# Designing a minibinder for tRNA pseudouridine synthase C

The target is tRNA pseudouridine synthase C from Verrucomicrobiae.

Target sequence: MIPPLRILFQDEHLVAIDKPAGMIVHRGRDEDPPEWIAMKRVRDELDREVHVLHRLDRPTSGVLIFALDRKTCALVQQEFEHRRVQKTYLAVVCGITPEQWVCDTPLQKSPEEPPLSALTHFETAMSAPEGSFTADPGLSLSLLKVTPTTGRYHQIRRHLLEADLPIVGDYRYAGRDRSDELGSILGTGSRMLLQAKTLLLKHPYTGEMMNLEAPADPDFCKCFPELAGEALPALG

Starting binder: MKPIWLMAEFKSEEDAELFFDIFFKEKKKSRLKDKTIEIDLAPEEGGKWEVEVDFDYDEEKDLEEVKKIFKKAKKIVKKLSQ

Modelled complex:
Amino acid sequence: MIPPLRILFQDEHLVAIDKPAGMIVHRGRDEDPPEWIAMKRVRDELDREVHVLHRLDRPTSGVLIFALDRKTCALVQQEFEHRRVQKTYLAVVCGITPEQWVCDTPLQKSPEEPPLSALTHFETAMSAPEGSFTADPGLSLSLLKVTPTTGRYHQIRRHLLEADLPIVGDYRYAGRDRSDELGSILGTGSRMLLQAKTLLLKHPYTGEMMNLEAPADPDFCKCFPELAGEALPALG
Amino acid sequence: MKPIWLMAEFKSEEDAELFFDIFFKEKKKSRLKDKTIEIDLAPEEGGKWEVEVDFDYDEEKDLEEVKKIFKKAKKIVKKLSQ
Repeated sequence: MIPPLRILFQDEHLVAIDKPAGMIVHRGRDEDPPEWIAMKRVRDELDREVHVLHRLDRPTSGVLIFALDRKTCALVQQEFEHRRVQKTYLAVVCGITPEQWVCDTPLQKSPEEPPLSALTHFETAMSAPEGSFTADPGLSLSLLKVTPTTGRYHQIRRHLLEADLPIVGDYRYAGRDRSDELGSILGTGSRMLLQAKTLLLKHPYTGEMMNLEAPADPDFCKCFPELAGEALPALG
Repeated sequence: MKPIWLMAEFKSEEDAELFFDIFFKEKKKSRLKDKTIEIDLAPEEGGKWEVEVDFDYDEEKDLEEVKKIFKKAKKIVKKLSQ
């Protein structure tokens, strides 16, 4: 059963949701029902035209914003195109990670296309050292605050793979066996632990900065119980 | 399995959705009918729209078939959008 649509912000021109993991933004597979397509779900619930401004991967959860009319779409698209929109993500990886680092490896969308420039900043927000998980006492985890300045296909996932730090539950890049193992240990099932945590942008009409934030995620709290009832740690 | 991503750009959202429909119609008639293939549609600069066909394959014959279907669907949409 699909969870209820969680609206984080709505006015006459814009709507932002907390996209659940597993929902595709626009279209995906030939038989995805409309309830599993975020744009169509929002359109049907609001009875309004809805315009896609950006996307999240199907397994990625978190903040997703749509325009409710064409003029607003055009104005906000300019903010995305000129990189005036700031995004942060939370990701969970295995191991104890450096305090911070940058990956700028260019990313190729397909074998027939040249690599495009890409840049992702990583910061360790907290760690769970060995001994934190009864089912696997040798397991350690790190919670990463991730700031991409470009938006290439699977960018965060591929840049973390480059660092040999595939995201917990990323079946494509960490593999089935490892992802199943970690999901069982952590109680997170098949969930990929990547969340679009914040989206900061200028409202196209009022000029006010909008700071949209997804609420604490229960699966992240299973890995880091300290997150329950607290604000984003990396904002401290 | 090996991942492949195939990308095309269209003048409009409507053309990208037409690509989606044609692609899956051809897929159903092909050796790929029971394979999972995902097509992401996203806006790009200047009102254009991009499609990204995402497929994990085992056999080279399946790779050849997905490329064939992709090229066919792209050509049909480009002709219809003139």

All structures and outcomes here are computed predictions; no binding was measured.

## 1. I37V/E38D

What happens to binding in the I37V/E38D mutant?

Prediction: It likely stays put, so the starting design remains the baseline. On binder strand 2, the shorter D38 loses packing against target G28 but keeps the salt bridges to R29 and R58, suggesting that charge matters more than length. Binder loop residue 37 only grazes the target either way.

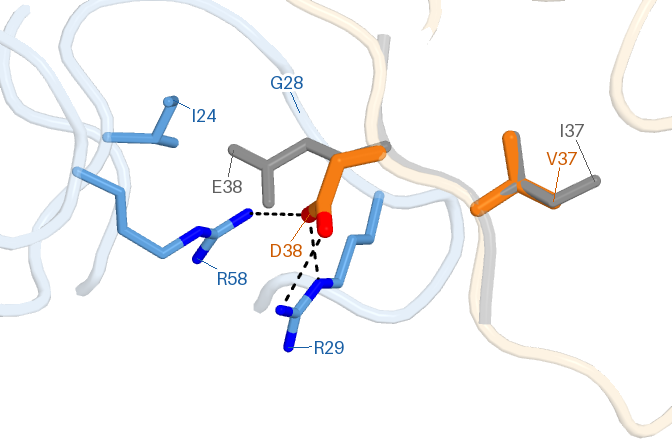
I37V/E38D near target G28, R29 and R58, with old side chains gray, new ones orange and target residues blue. These views use one predicted model apiece and draw its polar contacts as dashes; a bond that most other predictions lack is treated as absent in the text.

## 2. M7K/E50W

Does M7K/E50W hurt binding?

Prediction: Yes, modelled binding suffers, and the baseline stands. On binder strand 3, tryptophan removes the salt bridge to target K109, while strand 1's new lysine rests against that same positive residue. Lost attraction, added repulsion or both could be responsible.

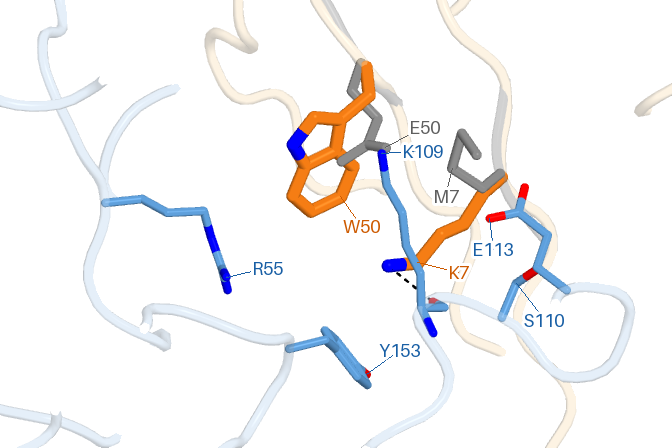
M7K/E50W near target R55, K109 and E113.

## 3. E13T/E38D

Does E13T/E38D retain less affinity than the baseline?

Prediction: Yes, it is expected to retain less and is dropped. Threonine on binder helix 1 loses the hydrogen bond to target H26. Binder D38 keeps its salt bridges, though now near the target's negative D32. Since mutant 1 tolerates E38D, E13T is the likelier cause.

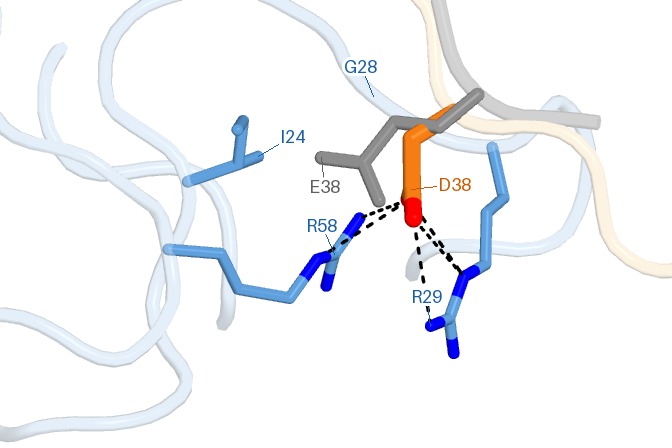
E38D near target G28, R29 and R58.

## 4. F20Y/D56K

Would I regret ordering F20Y/D56K, binding-wise?

Prediction: Not really; computed binding is about the same, and the baseline stays. Tyrosine on helix 1 trades some packing for hydrogen bonds to the target's G28–D30 backbone. Lysine on strand 3 gives up a salt bridge to target R172. These effects may be small or may cancel.

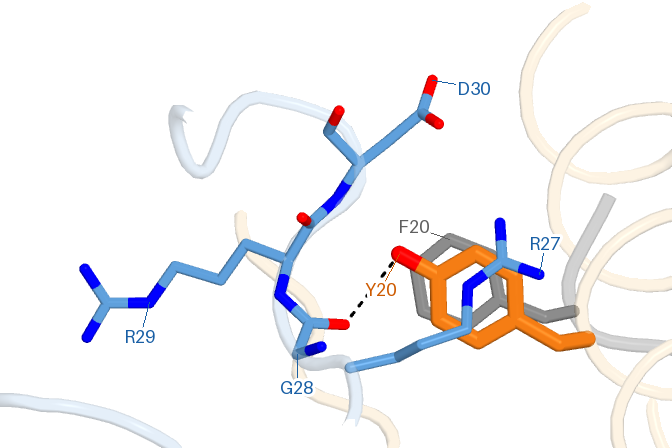
F20Y beside target loop R27–D30.

## 5. F20Q/K28Y

Does F20Q/K28Y lose affinity for the target?

Prediction: Yes, predicted affinity falls, and neither helix 1 mutation is kept. Glutamine hydrogen-bonds to target R27 and G28 but covers less of the loop than phenylalanine, and binder E17 slips off target H26. The new tyrosine lies against target D30. Losing the ring at binder position 20 plausibly outweighs the added contacts.

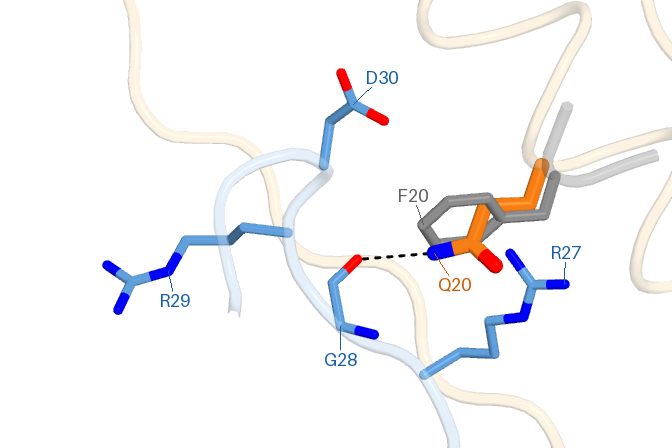
F20Q beside target loop R27–D30.

## 6. F20W/F24H

How, does F20W/F24H change binding?

Prediction: It boosts modelled binding and becomes the baseline. Tryptophan lies against target R27, G28 and D30 and hydrogen-bonds to the G28 backbone. Histidine, a helical turn away, still meets target D30 but not R29, and binder E17 loses its salt bridge to target R27. A broad ring with a hydrogen-bond donor may suit this loop, though either mutation could supply the gain.

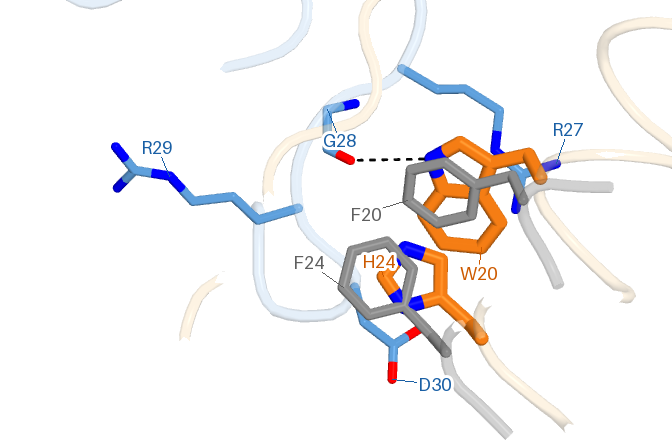
F20W/F24H beside target loop R27–D30.

## 7. D21N/D40E

What happens to binding in the D21N/D40E mutant?

Prediction: It likely holds steady, leaving the baseline in place. Asparagine on helix 1 forfeits the salt bridge to target R27. Glutamate on strand 2 preserves the bridge to target R55 and reaches I24, but approaches the negative D57. Gains and losses may balance.

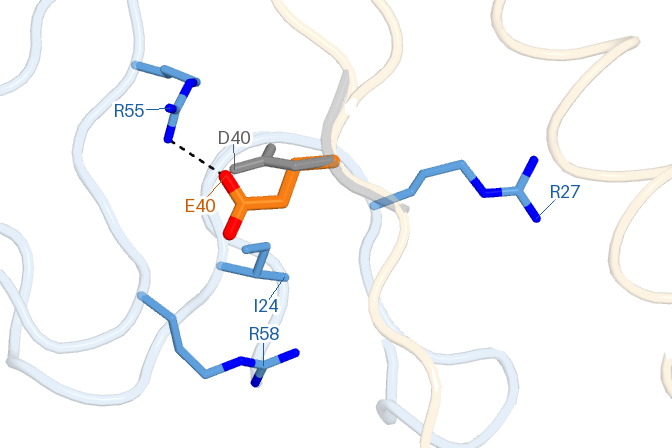
D40E near target I24 and R55.

## 8. L41A/D54A

Does L41A/D54A hurt binding?

Prediction: Yes, binding is predicted to weaken, so both are discarded. On strand 2, alanine scarcely reaches target H26, where leucine packs. On strand 3, losing aspartate removes a hydrogen bond to target Y153 and a salt bridge to R172. Either truncation could explain the decline.

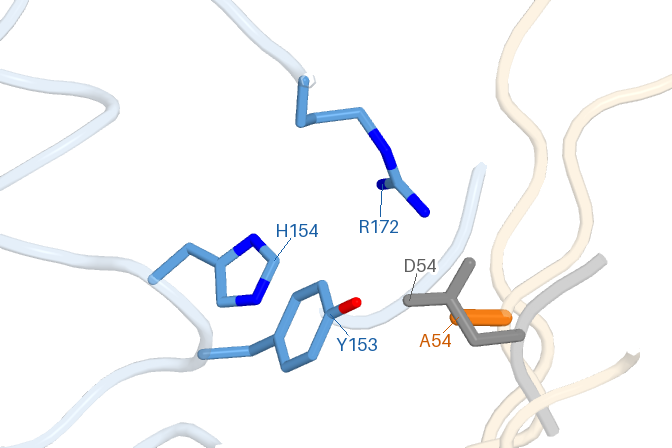
D54A near target Y153 and R172.

## 9. E52D

Does E52D retain less affinity than the baseline?

Prediction: No, it is expected to hold more and becomes the baseline. Either acid on strand 3 pairs with target R55 and packs against Y153. Elsewhere, binder W5 and D40 gain packing with target Q108 and Y153 respectively, while polar contacts to target K109 disappear. The shorter acid may fit better, but the contacts give no clear explanation.

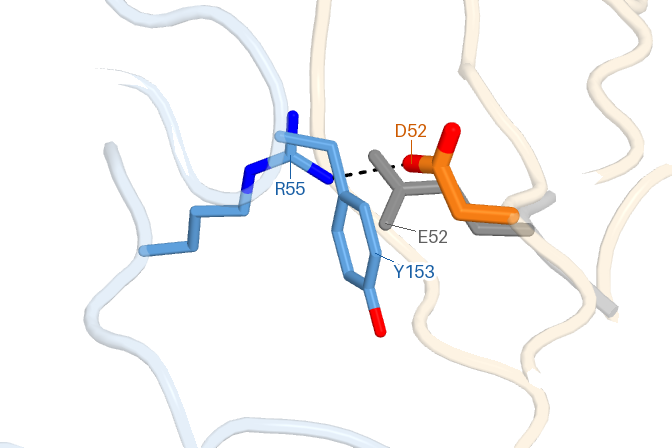
E52D near target R55 and Y153.

## 10. P43D

Would I regret ordering P43D?

Prediction: Probably; computed binding gets far worse, so proline stays. On strand 2, it nestles against target V52 and L53. Aspartate exchanges that for a hydrogen bond to target Q77, and binder E45 and G46 lose contact with target E81. This nonpolar patch seems poorly suited to a charge.

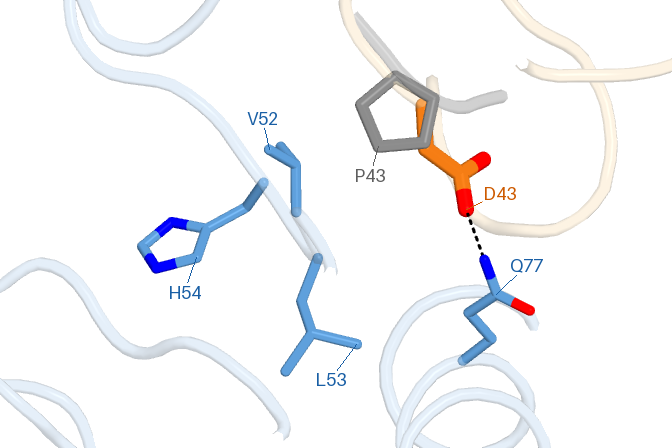
P43D near target V52, L53 and Q77.

## 11. E17W/E38K

Does E17W/E38K lose affinity?

Prediction: Yes, predicted affinity drops sharply, and the baseline stands. Beforehand, binder E17 hydrogen-bonds to target H26, and binder E38 pairs with target R29 and R58. The mutant cannot be placed reliably, so its contacts are unknown. Lysine facing arginines is a plausible problem, as is tryptophan's bulk on helix 1.

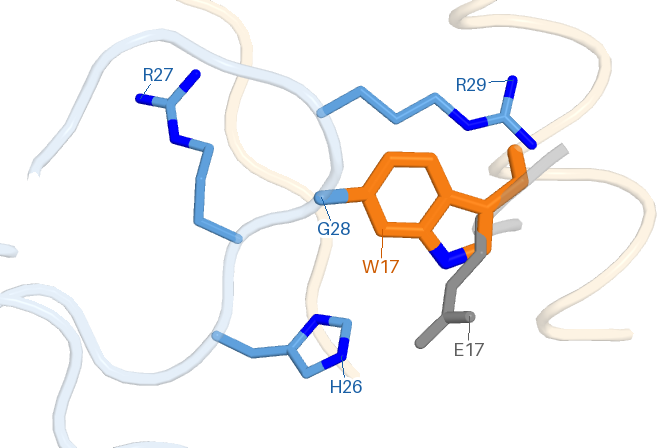
E17W with target residues H26–R29.

## 12. K74Y

Briefly, how does K74Y change binding?

Prediction: It leaves modelled binding essentially as is and is not adopted. Neither side chain at this helix 2 position makes lasting contact with the target, which probably explains the indifference.

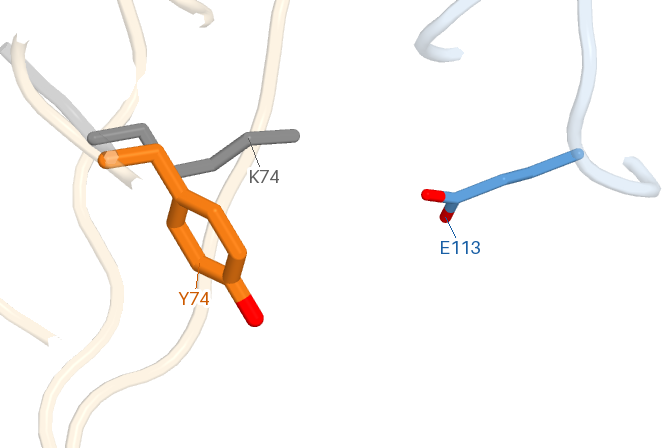
K74Y with target E113.

## 13. P43V/D52E

What happens to binding in the P43V/D52E mutant?

Prediction: It likely goes far down, and neither mutation is kept. Valine still contacts target V52 and L53, and glutamate still meets target R55 and Y153. D52E reverses mutant 9's helpful change, but the size of the loss suggests that valine also costs something, perhaps proline's backbone constraint.

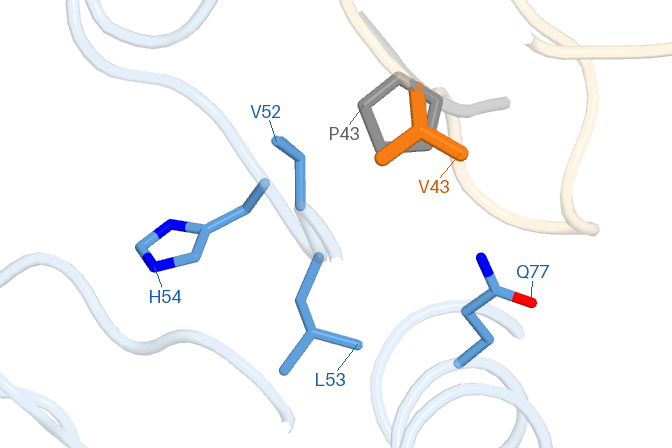
P43V near target V52 and L53.

## 14. E13H

Does E13H hurt binding?

Prediction: Yes, computed binding weakens, so glutamate stays. Histidine touches target H26 without preserving the hydrogen bond. Threonine in mutant 3 loses it too, suggesting that this bond matters more than simple contact.

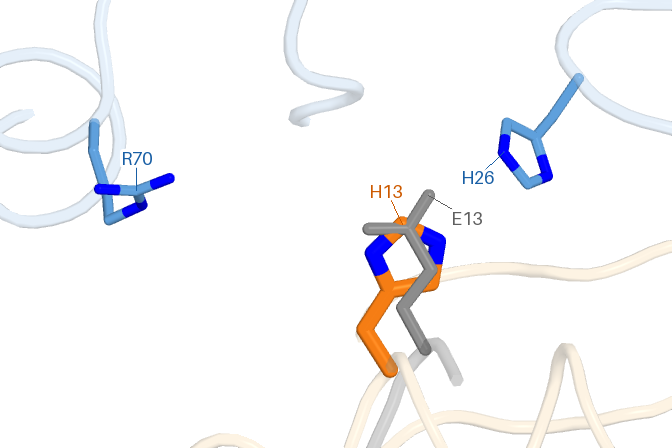
E13H near target H26 and R70.

## 15. E17L/E38Y

Does E17L/E38Y retain less affinity than the baseline?

Prediction: Yes, it is expected to retain less and is set aside. Leucine leans on target R27 instead of hydrogen-bonding to H26. Tyrosine packs against target I24 and R58 but cannot form glutamate's salt bridges, and binder D21 loses its bridge to target R27. Packing seems a poor substitute for these polar contacts.

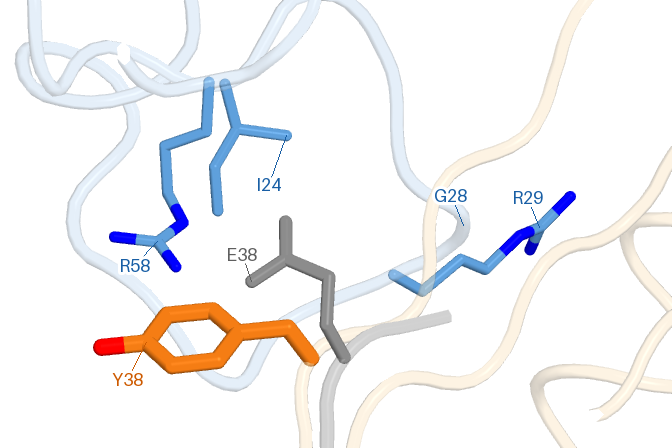
E38Y near target I24, R29 and R58.

## 16. W5H/M7A

Is W5H/M7A an order I would regret?

Prediction: No, it improves predicted binding and becomes the baseline. On strand 1, histidine gives up tryptophan's contacts with target Q108 and R158, keeps K109 and Y153, and hydrogen-bonds to the K109 backbone. Alanine still touches that lysine, and binder E9 gains a salt bridge to it, while binder D56 loses its bridge to target R172. Smaller side chains may accommodate the lysine better, though neither mutation is tested alone.

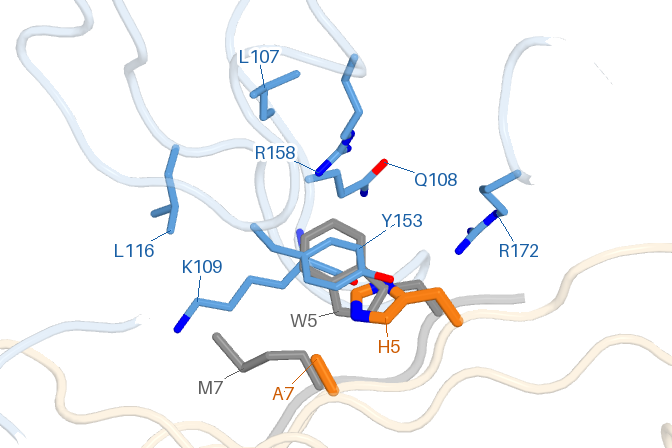
W5H/M7A near target Q108, K109, Y153 and R158.

## 17. A42N/P43S

Does A42N/P43S lose affinity?

Prediction: Yes, the modelled loss is large, and the baseline stays. Asparagine, like alanine, rests against target R55. Serine touches target V52 and hydrogen-bonds to its backbone but loses proline's packing with L53 and H54. Given mutants 10 and 13, removing proline from strand 2 is the likely cause.

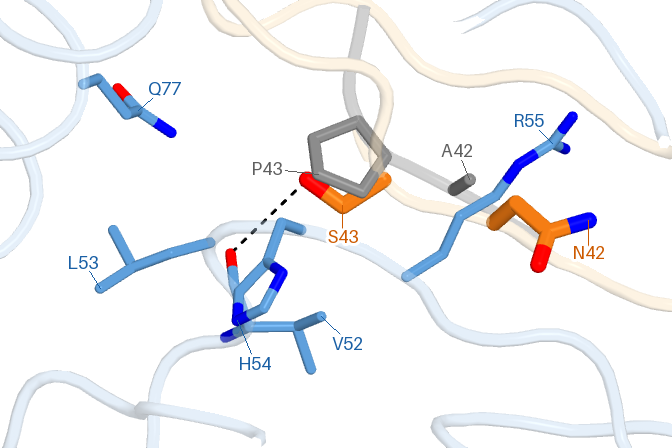
A42N/P43S near target residues V52–R55.

## What the predictions favor

The best design carries W5H/M7A/F20W/F24H/E52D and is predicted to bind far better than the start, with a confidently modelled interface.

Final binder: MKPIHLAAEFKSEEDAELFWDIFHKEKKKSRLKDKTIEIDLAPEEGGKWEVDVDFDYDEEKDLEEVKKIFKKAKKIVKKLSQ

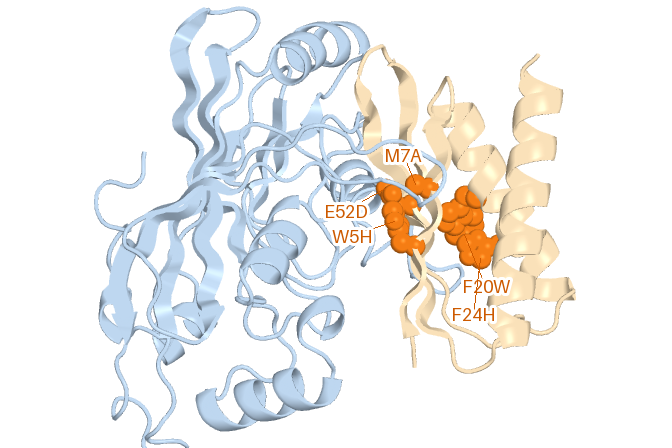
The final complex, with target pale blue, binder pale orange and mutated side chains as orange spheres.

The predictions favor acids facing the target's positive residues: binder E38 against R29 and R58, binder D40 and D52 against R55, binder E9 and E50 against K109, and binder D54 against R172. Either acid appears acceptable at binder positions 38 and 40, while aspartate is preferred at 52.

Along the target's H26–D30 loop, they favor a hydrogen-bonding glutamate at binder position 13, leucine packing at 41, and aromatic W20 together with H24. Binder P43 suits the target's V52–H54 patch, and the compact binder pair H5 and A7 suits target K109.

They argue most strongly against replacing binder P43 or combining bulk at 17 with a positive charge at 38. Mutants that trade the acids at binder positions 13, 38, 50 or 54 for neutral side chains also fare worse, though only position 13 is tested alone.